Antibody Fv variants against a DUF1488 domain-containing protein

Target, a DUF1488 domain-containing protein from Gammaproteobacteria: MEFEDAASWDDKFSGVKFAAKAAGKRYIFAVSRSALIDFFQTADTKEQAFLNFEENRSRFERLATRRVVEEKLPHDDGPIVITYLICIEYQL

Starting Fv, numbered sequentially along each chain: VH: EVQLVQSGAEVKKPGESLKISCKGSGYTSTIKLIGWVRQMPGKGLEWMGIIRLDDSDTKYSPSFQGQVTISADKSITTAYLQWSSLKASDTAMYYCARLDGAGPRITVKLWGQGTLVTVSS VL: DIVMTQTPLSSPVTLGQPASISCRSSQSLLYNTGYYTLSWLQQRPGQPPRLLIYEASNRASGVPDRFSGSGAGTDFTLKISRVEAEDVGVYYCMQLSLGQSTFGGGTKVEIK

Modelled complex:
């Protein structure tokens, strides 16, 4: 998968969105604030959550790739959500 | 003393709905994750699913996906297990359990007393 | 799905003698940060389950030191060095966080 450099906070979702392309298809991923805060055990702020994502971006990109491949997730059924329990399951 | 207190025993008929509860007491701010476990009469333990109270993030065991609904009310530190239409095969003891998480590590340390659900004509 | 297989199904033991219970998983239970997601539970007759061992070998608070856990990869063992009457019950291994949470089938420990 080719991950786009941009990542942004989505206030409605309350988390970080990022995207990748594969085989001409674009996948949207969303990492929940609780995944970012509780998995890394840091202060519960938007700024810290975004920092946690940026400092660990490659780990989230590998997890995102594994989810799409192993679960055969579609690109067009809304964002693929990465929660705290998903981080545990996929061994972030 | 943190405790998990489950709702009382239920006797129901097939086709009826049911919602049972698991309420935390004591230092309830420390209760973040609740799991549900089924034990059919004379059988072993079966994991049904896990819910985070803070955001209702829920993960079901595959054999229970679509069969039950796990939900929560974080304002009263309570998790729920719900059936829209009970079957006789739903007769079992149902336990809730508090899962402690420290970052990526999750351990089951505290169990509720159980709720016996009997479904018969 | 991760399958957890326990042996034996039943373990009749003379009071004061050791008991050993095996749990095998269909996949390694090693989490990538270097710990195992394997726990052992005890269920005494008519009671809810109780945690004995977490992360394969760590004894939970209040659990007597006659209980010990060991193992690695896919093979794990719970040992009771000297079985007492209060140890009667069913013992379960459990994994949490890999694919889904699953239990072994249970091992009944009883006094013969």
């Amino acid at each position: 998968m080719e991950f786009e450099d941009a990542a942004s906070w989505d206030d409605k979702f309350s988390g970080v969105k990022f995207a990748a392309k594969a085989a001409g298809k674009r996948y949207i991923f969303a990492v929940s604030r609780s995944a970012l805060i509780d998995f890394f055990q840091t202060a519960d702020t938007k700024e810290q959550a975004f920092l946690n994502f940026e400092e660990n971006r490659s780990r989230f990109e590998r997890l995102a790739t594994r989810r799409v491949v192993e679960e055969k997730l579609p690109h067009d059924d809304g964002p693929i959500v990465i929660t705290y329990l998903i981080c545990i399951e996929y061994q972030l | 003393e943190v405790q998990l207190v489950q709702s009382g025993a239920e006797v129901k008929k097939p086709g009826e709905s049911l919602k049972i509860s698991c309420k935390g007491s004591g230092y309830t701010s420390t209760i973040k994750l609740i799991g549900w476990v089924r034990q059919m009469p004379g059988k072993g333990l079966e994991w049904m699913g896990i819910i985070r109270l803070d955001d209702s993030d829920t993960k079901y065991s595959p054999s229970f996906q679509g069969q039950v609904t796990i939900s929560a009310d974080k304002s009263i530190t309570t998790a729920y297990l719900q059936w829209s239409s009970l079957k006789a095969s739903d007769t079992a003891m149902y336990y809730c359990a508090r899962l402690d998480g420290a970052g990526p590590r999750i351990t089951v340390k505290l169990w509720g007393q159980g709720t016996l659900v009997t479904v018969s004509s | 799905d991760i399958v957890m297989t326990q042996t034996p199904l039943s373990s009749p033991v003379t009071l004061g003698q050791p008991a050993s219970i095996s749990c095998r998983s269909s996949q390694s239970l090693l989490y990538n940060t270097g710990y195992y997601t394997l726990s052992w539970l005890q269920q005494r007759p008519g009671q809810p389950p109780r945690l004995l061992i977490y992360e394969a070998s760590n004894r939970a608070s209040g659990v007597p030191d006659r209980f010990s856990g060991s193992g690695a990869g896919t093979d794990f063992t719970l040992k009771i060095s000297r079985v007492e009457a209060e140890d009667v019950g069913v013992y379960y291994c459990m994994q949490l966080s890999l694919g889904q949470s699953t239990f072994g089938g249970g091992t009944k420990v009883e006094i013969k």

Every structure and binding outcome described here was predicted by computation, and none was measured.

1. It would seem that heavy-chain Ile106Tyr/light-chain Asn32Leu left predicted affinity lower than that of the starting design, the first reference. Ile106 had packed against target Ile88, and Asn32 had hydrogen-bonded to target Gln91 and Leu92. Tyrosine needs more room, and a leucine side chain cannot form hydrogen bonds, but the variant could not be placed reliably, so neither explanation was established. Both changes were dropped.

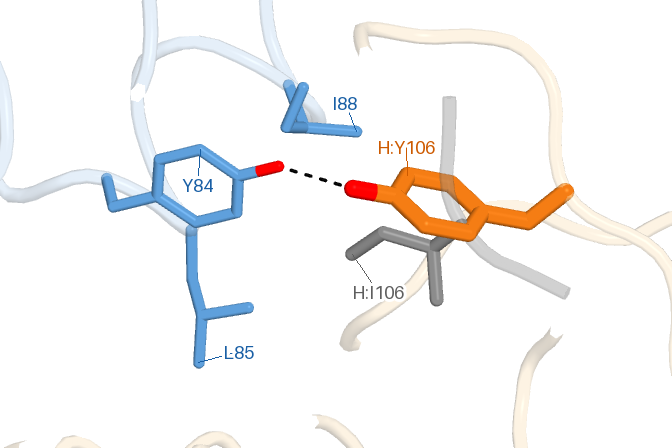
Heavy-chain Ile106Tyr with target Tyr84, Leu85 and Ile88, the old side chain in gray, the new in orange and target residues in blue. The close-ups each come from a single predicted structure, whose polar contacts are dashed; the description keeps to bonds found in a majority of the models.

2. The heavy-chain Asp55Glu/light-chain Gln100His variant showed greatly improved predicted binding and became the reference. Asp55 had hydrogen-bonded only to target Ser34; Glu55 bonded to both Ser32 and Ser34 and packed against the latter, presumably because its extra methylene extended the carboxylate's reach. His100 merely grazed target Glu89, where glutamine had made no lasting contact. Heavy-chain Lys32 gained a salt bridge to target Asp38, while contacts with target Gln41 and Gln91 were lost elsewhere. Glu55 seemed the likelier contributor, though it was not tested alone.

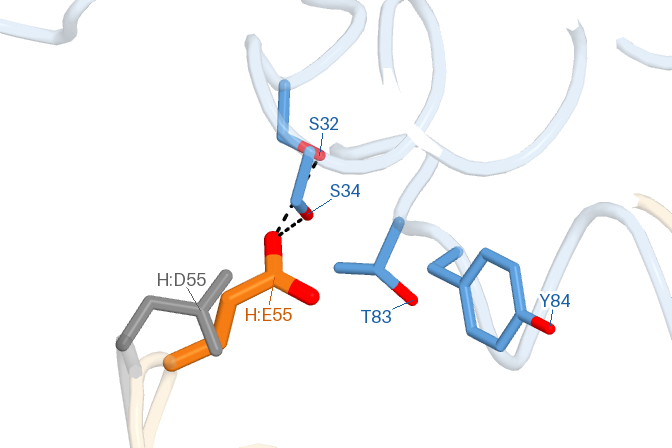
Heavy-chain Asp55Glu with target Ser32, Ser34, Thr83 and Tyr84.

3. Against the target, heavy-chain Glu55Ser/Ile106Tyr made for a far worse predicted binder, with no dependable bound structure. Serine was probably too short to reach both target serines as glutamate had, and tyrosine again replaced the compact isoleucine lying against target Ile88. The reference was kept.

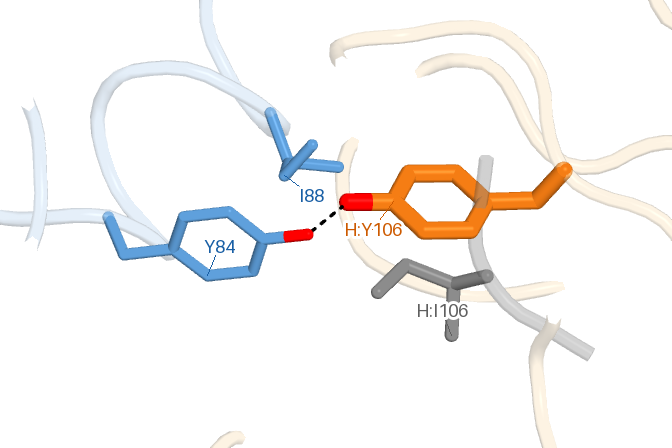
Heavy-chain Ile106Tyr with target Tyr84 and Ile88.

4. The heavy-chain Arg52Leu/Lys59Met variant, set against the reference, was a roughly equivalent binder in the prediction. Leu52 packed against target Leu85, giving up arginine's salt bridge to target Asp38 and its contact with Tyr84. Met59 retained lysine's packing against target Leu85 and Ile86 and added Glu89. Heavy-chain Lys32 also lost its salt bridge, while neighbouring Ile31 settled against target Asp38 and Tyr84. New packing may have offset the lost charge pairs. Neither change was retained.

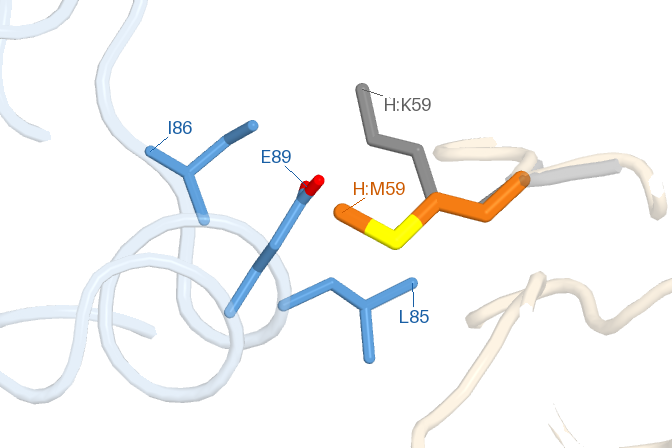
Heavy-chain Lys59Met with target Leu85, Ile86 and Glu89.

5. The modelled interaction between the target and the heavy-chain Gly101Ile/Arg105His variant was essentially unaffected. Ile101 rested against target Tyr84, which glycine had only brushed, and His105 stayed as marginal to that ring as arginine had been. Heavy-chain Gly103 gained a backbone-to-backbone hydrogen bond with target Asp38. The contacts did not explain why these additions brought no benefit, and the reference stood.

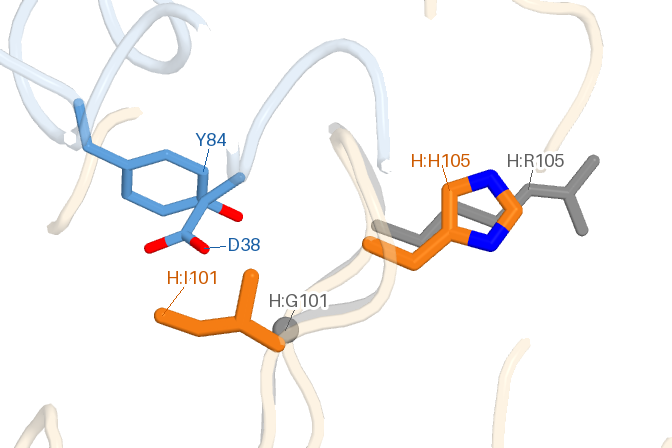
Heavy-chain Gly101Ile/Arg105His with target Asp38 and Tyr84.

6. Heavy-chain Gly103His/Pro104Val lowered this binder's predicted affinity sharply. Gly103 had hydrogen-bonded through its backbone to target Tyr84, with Pro104 against target Phe39. Now His103 took over Phe39, and Val104 met target Ile88, which heavy-chain Ile106 lost. Light-chain Asn32 also lost its hydrogen bonds to target Gln91. Glycine and proline both have unusual backbone preferences, so replacing them may have reshaped CDR-H3. The pair was discarded.

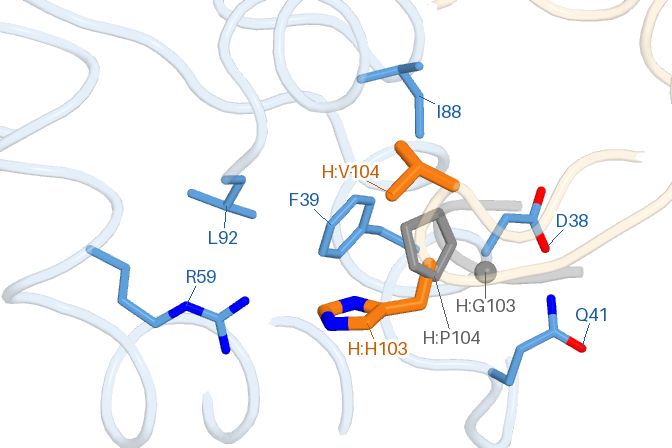
Heavy-chain Gly103His/Pro104Val among target residues including Phe39, Gln41 and Ile88.

7. Light-chain Tyr31Asn/Asn32Asp appeared to leave predicted affinity higher, and this variant became the reference. Tyr31 and Asn32 had both packed against target Gln91 and between them hydrogen-bonded to target Ile88, Gln91 and Leu92. Asn31 made no persistent contact, and Asp32 only skimmed Gln91, so the local contacts did not explain the gain. Elsewhere, heavy-chain Glu55 added packing against target Thr83 and a hydrogen bond to the Tyr84 backbone, and light-chain Leu98 regained Gln91. Loosening CDR-L1 may have let the Fv seat better.

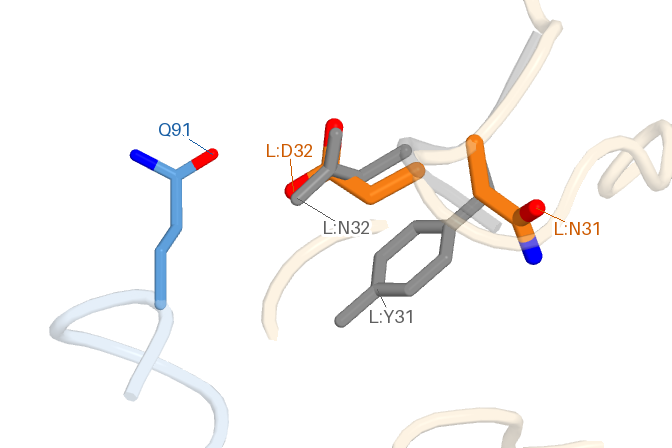
Light-chain Tyr31Asn/Asn32Asp with target Gln91, the earlier binder overlaid on the variant's pose.

8. The heavy-chain Leu33Ile/Glu55Trp variant showed much reduced predicted binding and could not be positioned with confidence. Leu33 had lain at the fringe of target Tyr84 and Leu85, whereas Glu55 had hydrogen-bonded to target Ser32, Ser34 and the Tyr84 backbone. A bulky indole seemed ill suited to that polar site, although the isoleucine could also have contributed. Neither change was kept.

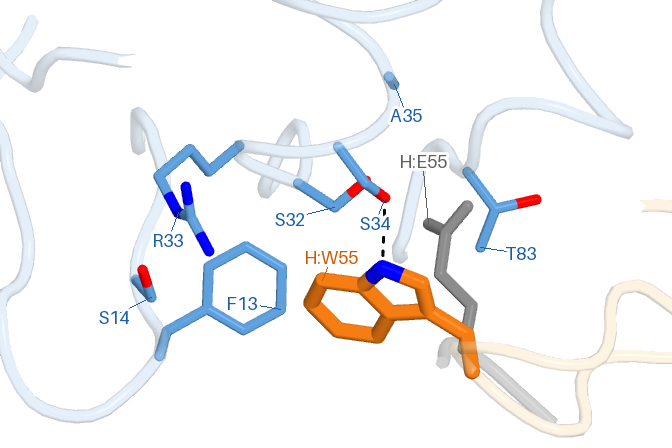
Heavy-chain Glu55Trp among target residues including Ser32, Ser34 and Thr83.

9. Heavy-chain Glu55Asp/Gly103His made for a far worse binder in the prediction, which gave no trustworthy complex. Aspartate kept the charge but shortened the side chain that had spanned three target hydrogen-bond partners. Histidine replaced the glycine whose backbone had bonded to target Tyr84, possibly restricting the loop. Either could have accounted for the loss, and the reference was unchanged.

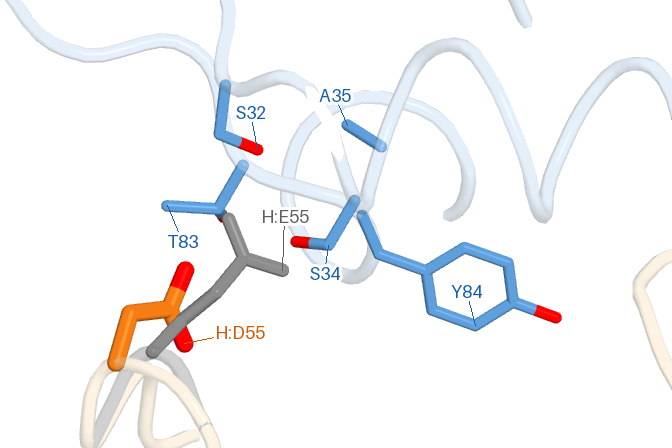
Heavy-chain Glu55Asp near target Ser32, Ser34, Thr83 and Tyr84, the variant overlaid on the earlier design's pose.

10. Compared with the reference, the heavy-chain Asp54Tyr/Pro104Ile variant was predicted to be a much weaker binder and was set aside. Asp54 had hardly touched target Ser34, while Pro104 had rested against target Phe39. The new binding geometry was uncertain. Losing proline's rigid ring may have mattered, as suspected in variant 6, but the added tyrosine could not be ruled out.

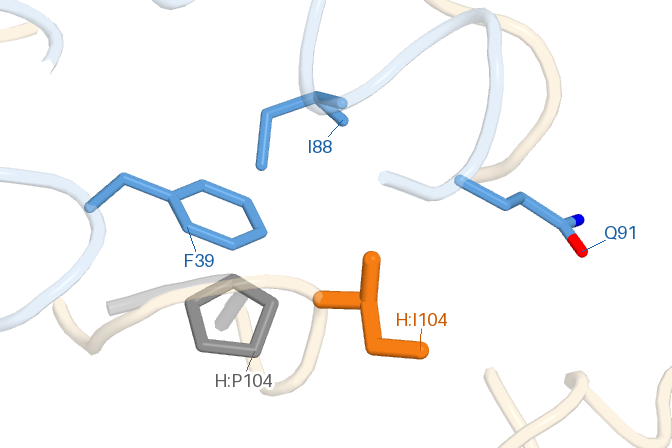
Heavy-chain Pro104Ile with target Phe39, Ile88 and Gln91.

11. The computed interaction between the target and the light-chain Leu98Arg/Gly99Leu variant was largely unaffected. Arg98 preserved leucine's contact with target Gln91 and added Glu89. Leu99 packed against target Leu85 and Ile88, where glycine had scarcely reached Ile88. The nonpolar patch evidently had room for a side chain, but the contacts left the lack of gain unexplained. The reference was retained.

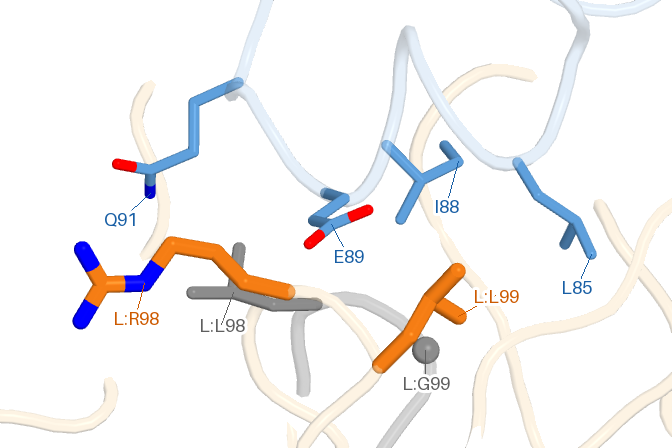
Light-chain Leu98Arg/Gly99Leu with target Leu85, Ile88, Glu89 and Gln91.

12. The effect of heavy-chain Leu33Asp/Asp57Thr was a steep fall in predicted affinity, with no reliable placement on the target. Asp57 had hydrogen-bonded to target Thr83 and packed against it and Leu85, an arrangement that a neutral, branched threonine might not reproduce. Asp33 also put a charge where leucine had bordered target Tyr84 and Leu85, probably an unfavourable setting for it. Both changes were dropped.

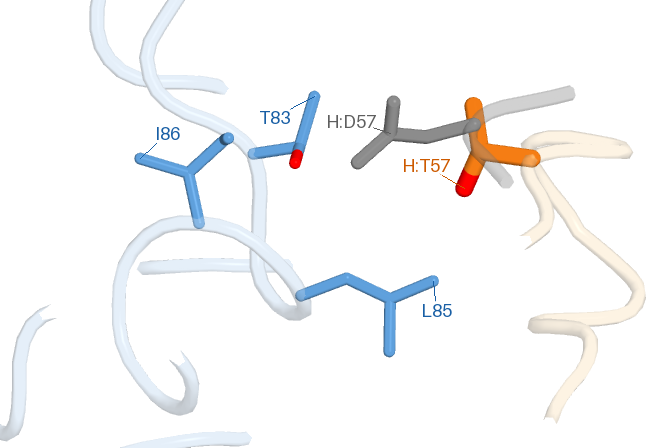
Heavy-chain Asp57Thr with target Thr83, Leu85 and Ile86.

13. It would seem that heavy-chain Arg52Ser/light-chain Leu98Ile left predicted affinity about where it was. Ser52 kept neither arginine's salt bridge to target Asp38 nor its packing against Asp38, Tyr84 and Leu85. Ile98 contacted target Glu89 in place of Gln91. Among other adjustments, heavy-chain Lys32 packed against Asp38, and heavy-chain Gly101 gained a backbone hydrogen bond to target Gln41 as Gly103 lost its bond to Tyr84. Arg52 again looked dispensable, but the reference stood.

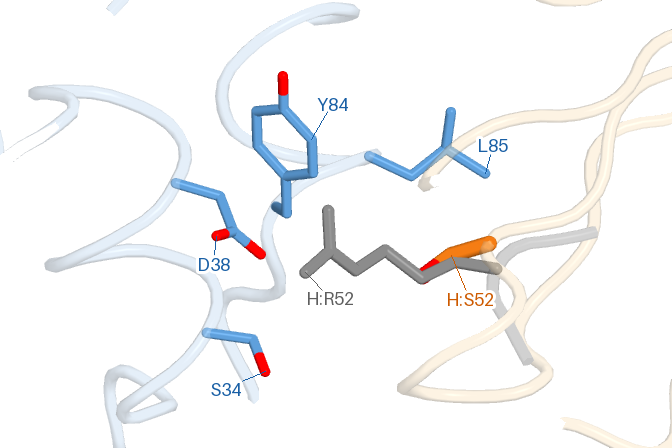
Heavy-chain Arg52Ser with target Ser34, Asp38, Tyr84 and Leu85.

14. The heavy-chain Arg52Asp/light-chain Gly99Val variant showed improved predicted binding and became the reference. Of arginine's contacts with target Asp38, Tyr84 and Leu85, Asp52 kept only Leu85. Heavy-chain Lys32, perhaps using the vacated space, gained a hydrogen bond to target Ser34 and packing against Asp38 and Tyr84. Val99 covered target Leu85, Ile88 and Glu89, far more than glycine had. Since removing Arg52 and filling position 99 had each been neutral in other variants, the benefit may have depended on these particular residues or their combination.

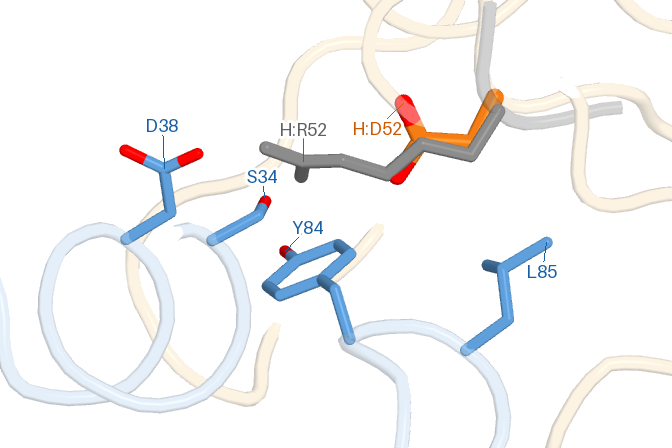
Heavy-chain Arg52Asp with target Ser34, Asp38, Tyr84 and Leu85.

15. Against the target, heavy-chain Asp57Glu/light-chain Val99Glu made for a much poorer predicted binder and was not carried forward. Glu57 maintained aspartate's hydrogen bond and packing with target Thr83 and also reached Leu85, which heavy-chain Ile50 lost. Glu99 gave up all of valine's packing and brought a negative charge close to target Glu89. Repulsion and lost nonpolar contact were plausible causes, though the longer Glu57 may also have displaced its neighbours.

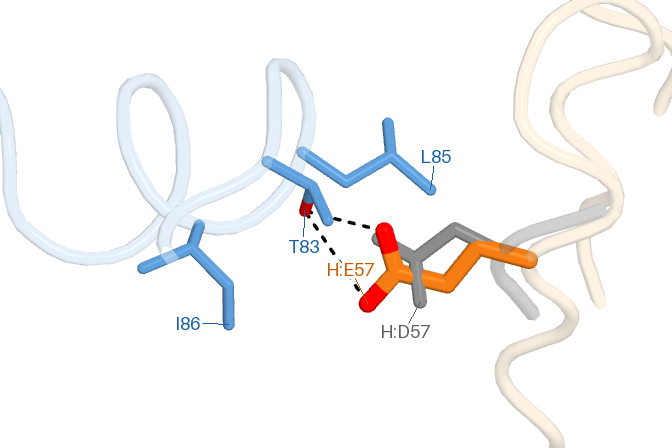
Heavy-chain Asp57Glu with target Thr83, Leu85 and Ile86.

16. The heavy-chain Glu55Ile/Asp57Glu variant, set against the reference, was modelled as a far weaker binder. Ile55 still touched target Thr83 but lacked glutamate's hydrogen bonds to target Ser32 and the Tyr84 backbone. Glu57 again held Thr83 and added Leu85. Heavy-chain Lys32 lost its recently gained contacts, and heavy-chain Lys59 approached the similarly charged target Arg67. The lost polar contacts probably mattered, although the two changes were not separated. The reference was kept.

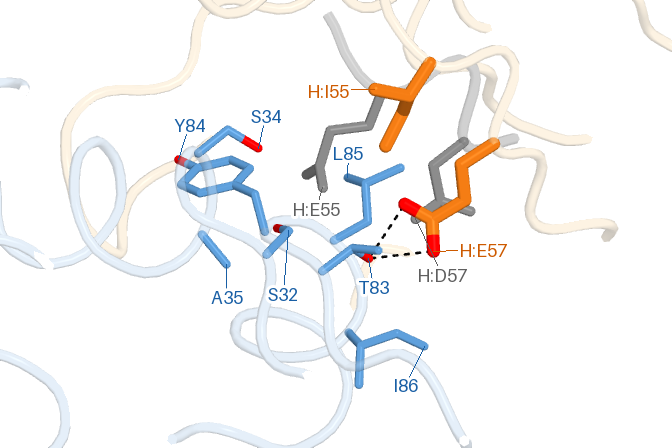
Heavy-chain Glu55Ile/Asp57Glu among target residues including Ser32, Ser34, Thr83 and Leu85.

17. The predicted interaction between the target and the heavy-chain Gly101Pro/Gly103Asn variant suffered. Pro101 packed against target Ile88, where glycine had only brushed Tyr84, but Asn103 lost the backbone hydrogen bonds to target Gln41 and Tyr84. Heavy-chain Pro104 left target Phe39, and both heavy-chain Ile106 and light-chain Val99 left Ile88. Replacing two flexible glycines probably distorted the loop, and the variant was discarded.

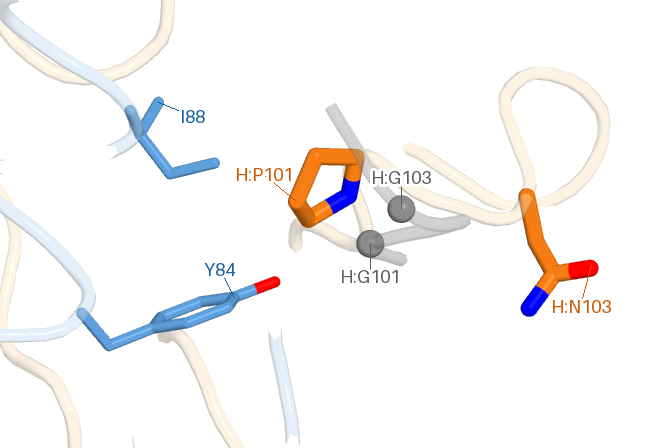
Heavy-chain Gly101Pro/Gly103Asn with target Tyr84 and Ile88, the earlier binder overlaid on the variant's pose.

18. Heavy-chain Asp57Asn/Gly103Arg lowered predicted affinity greatly, leaving the reference in place. Asn57 still hydrogen-bonded to target Thr83 but shifted its packing to Leu85. Arg103 traded glycine's bonds to target Gln41 and Tyr84 for packing against Phe39 and Phe40 and a hydrogen bond to the Phe40 backbone. Heavy-chain Pro104 lost Phe39, heavy-chain Lys59 lost target Ile86, and light-chain Leu98 lost target Gln91. A side chain at position 103 again seemed disruptive, though neutralising Asp57 may have contributed.

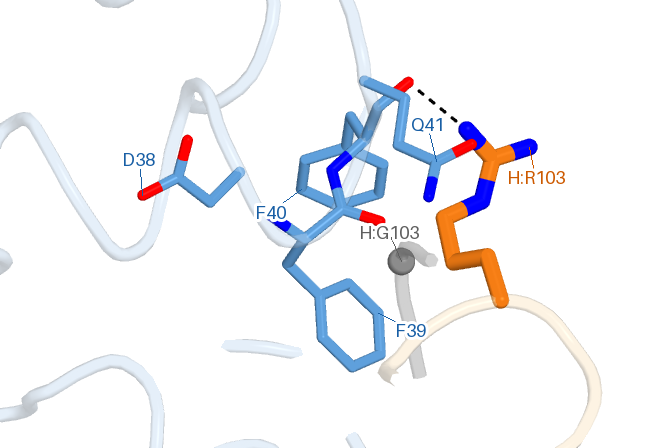
Heavy-chain Gly103Arg with target Asp38, Phe39, Phe40 and Gln41.

The best design was variant 14, carrying heavy-chain Arg52Asp/Asp55Glu and light-chain Tyr31Asn/Asn32Asp/Gly99Val/Gln100His. It was predicted to bind far better than the start, and its interface was modelled with confidence.

Final Fv: VH: EVQLVQSGAEVKKPGESLKISCKGSGYTSTIKLIGWVRQMPGKGLEWMGIIDLDESDTKYSPSFQGQVTISADKSITTAYLQWSSLKASDTAMYYCARLDGAGPRITVKLWGQGTLVTVSS VL: DIVMTQTPLSSPVTLGQPASISCRSSQSLLNDTGYYTLSWLQQRPGQPPRLLIYEASNRASGVPDRFSGSGAGTDFTLKISRVEAEDVGVYYCMQLSLVHSTFGGGTKVEIK

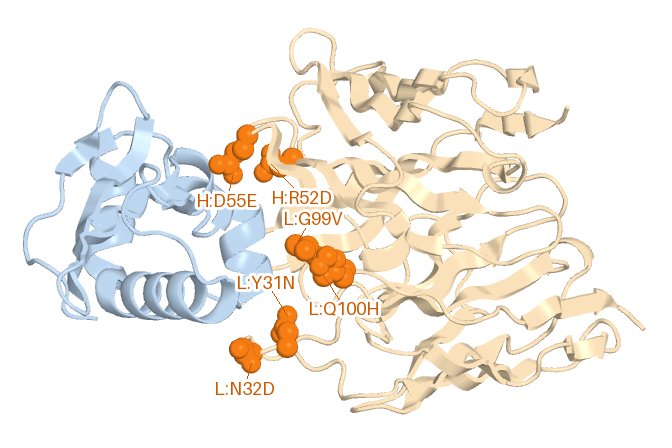
The whole final complex, with the target pale blue, the binder pale orange and side chains differing from the start as orange spheres.

The predictions favoured a binder that combined polar contacts around target Ser32, Ser34 and Thr83 with nonpolar cover over the helix bearing Tyr84, Leu85 and Ile88. Because changes always came in pairs, the preferences at single positions remained inferences.

On the heavy chain, they favoured a long carboxylate, Glu55, reaching target Ser32 and the Tyr84 backbone, and a short one, Asp57, at target Thr83. Lys32 and Lys59 supplied positive partners for target Asp38 and Glu89, while position 52 did not need arginine. CDR-H3 did best with Gly103 offering its backbone to target Gln41 and Tyr84, and Pro104 against target Phe39. Aliphatic side chains covered the helix: heavy-chain Leu33, Ile50 and Ile106, together with light-chain Val99. Light-chain Leu98 met target Gln91 but tolerated replacement, and the CDR-L1 hydrogen bonds were dispensable.

The predictions disfavoured variants that shortened heavy-chain Glu55 or made it nonpolar, replaced heavy-chain Asp57 even conservatively, altered the Gly103–Pro104 pair, or put tyrosine at heavy-chain position 106. They also argued against acidic residues at heavy-chain position 33 and light-chain position 99, beside the target's nonpolar patch and Glu89.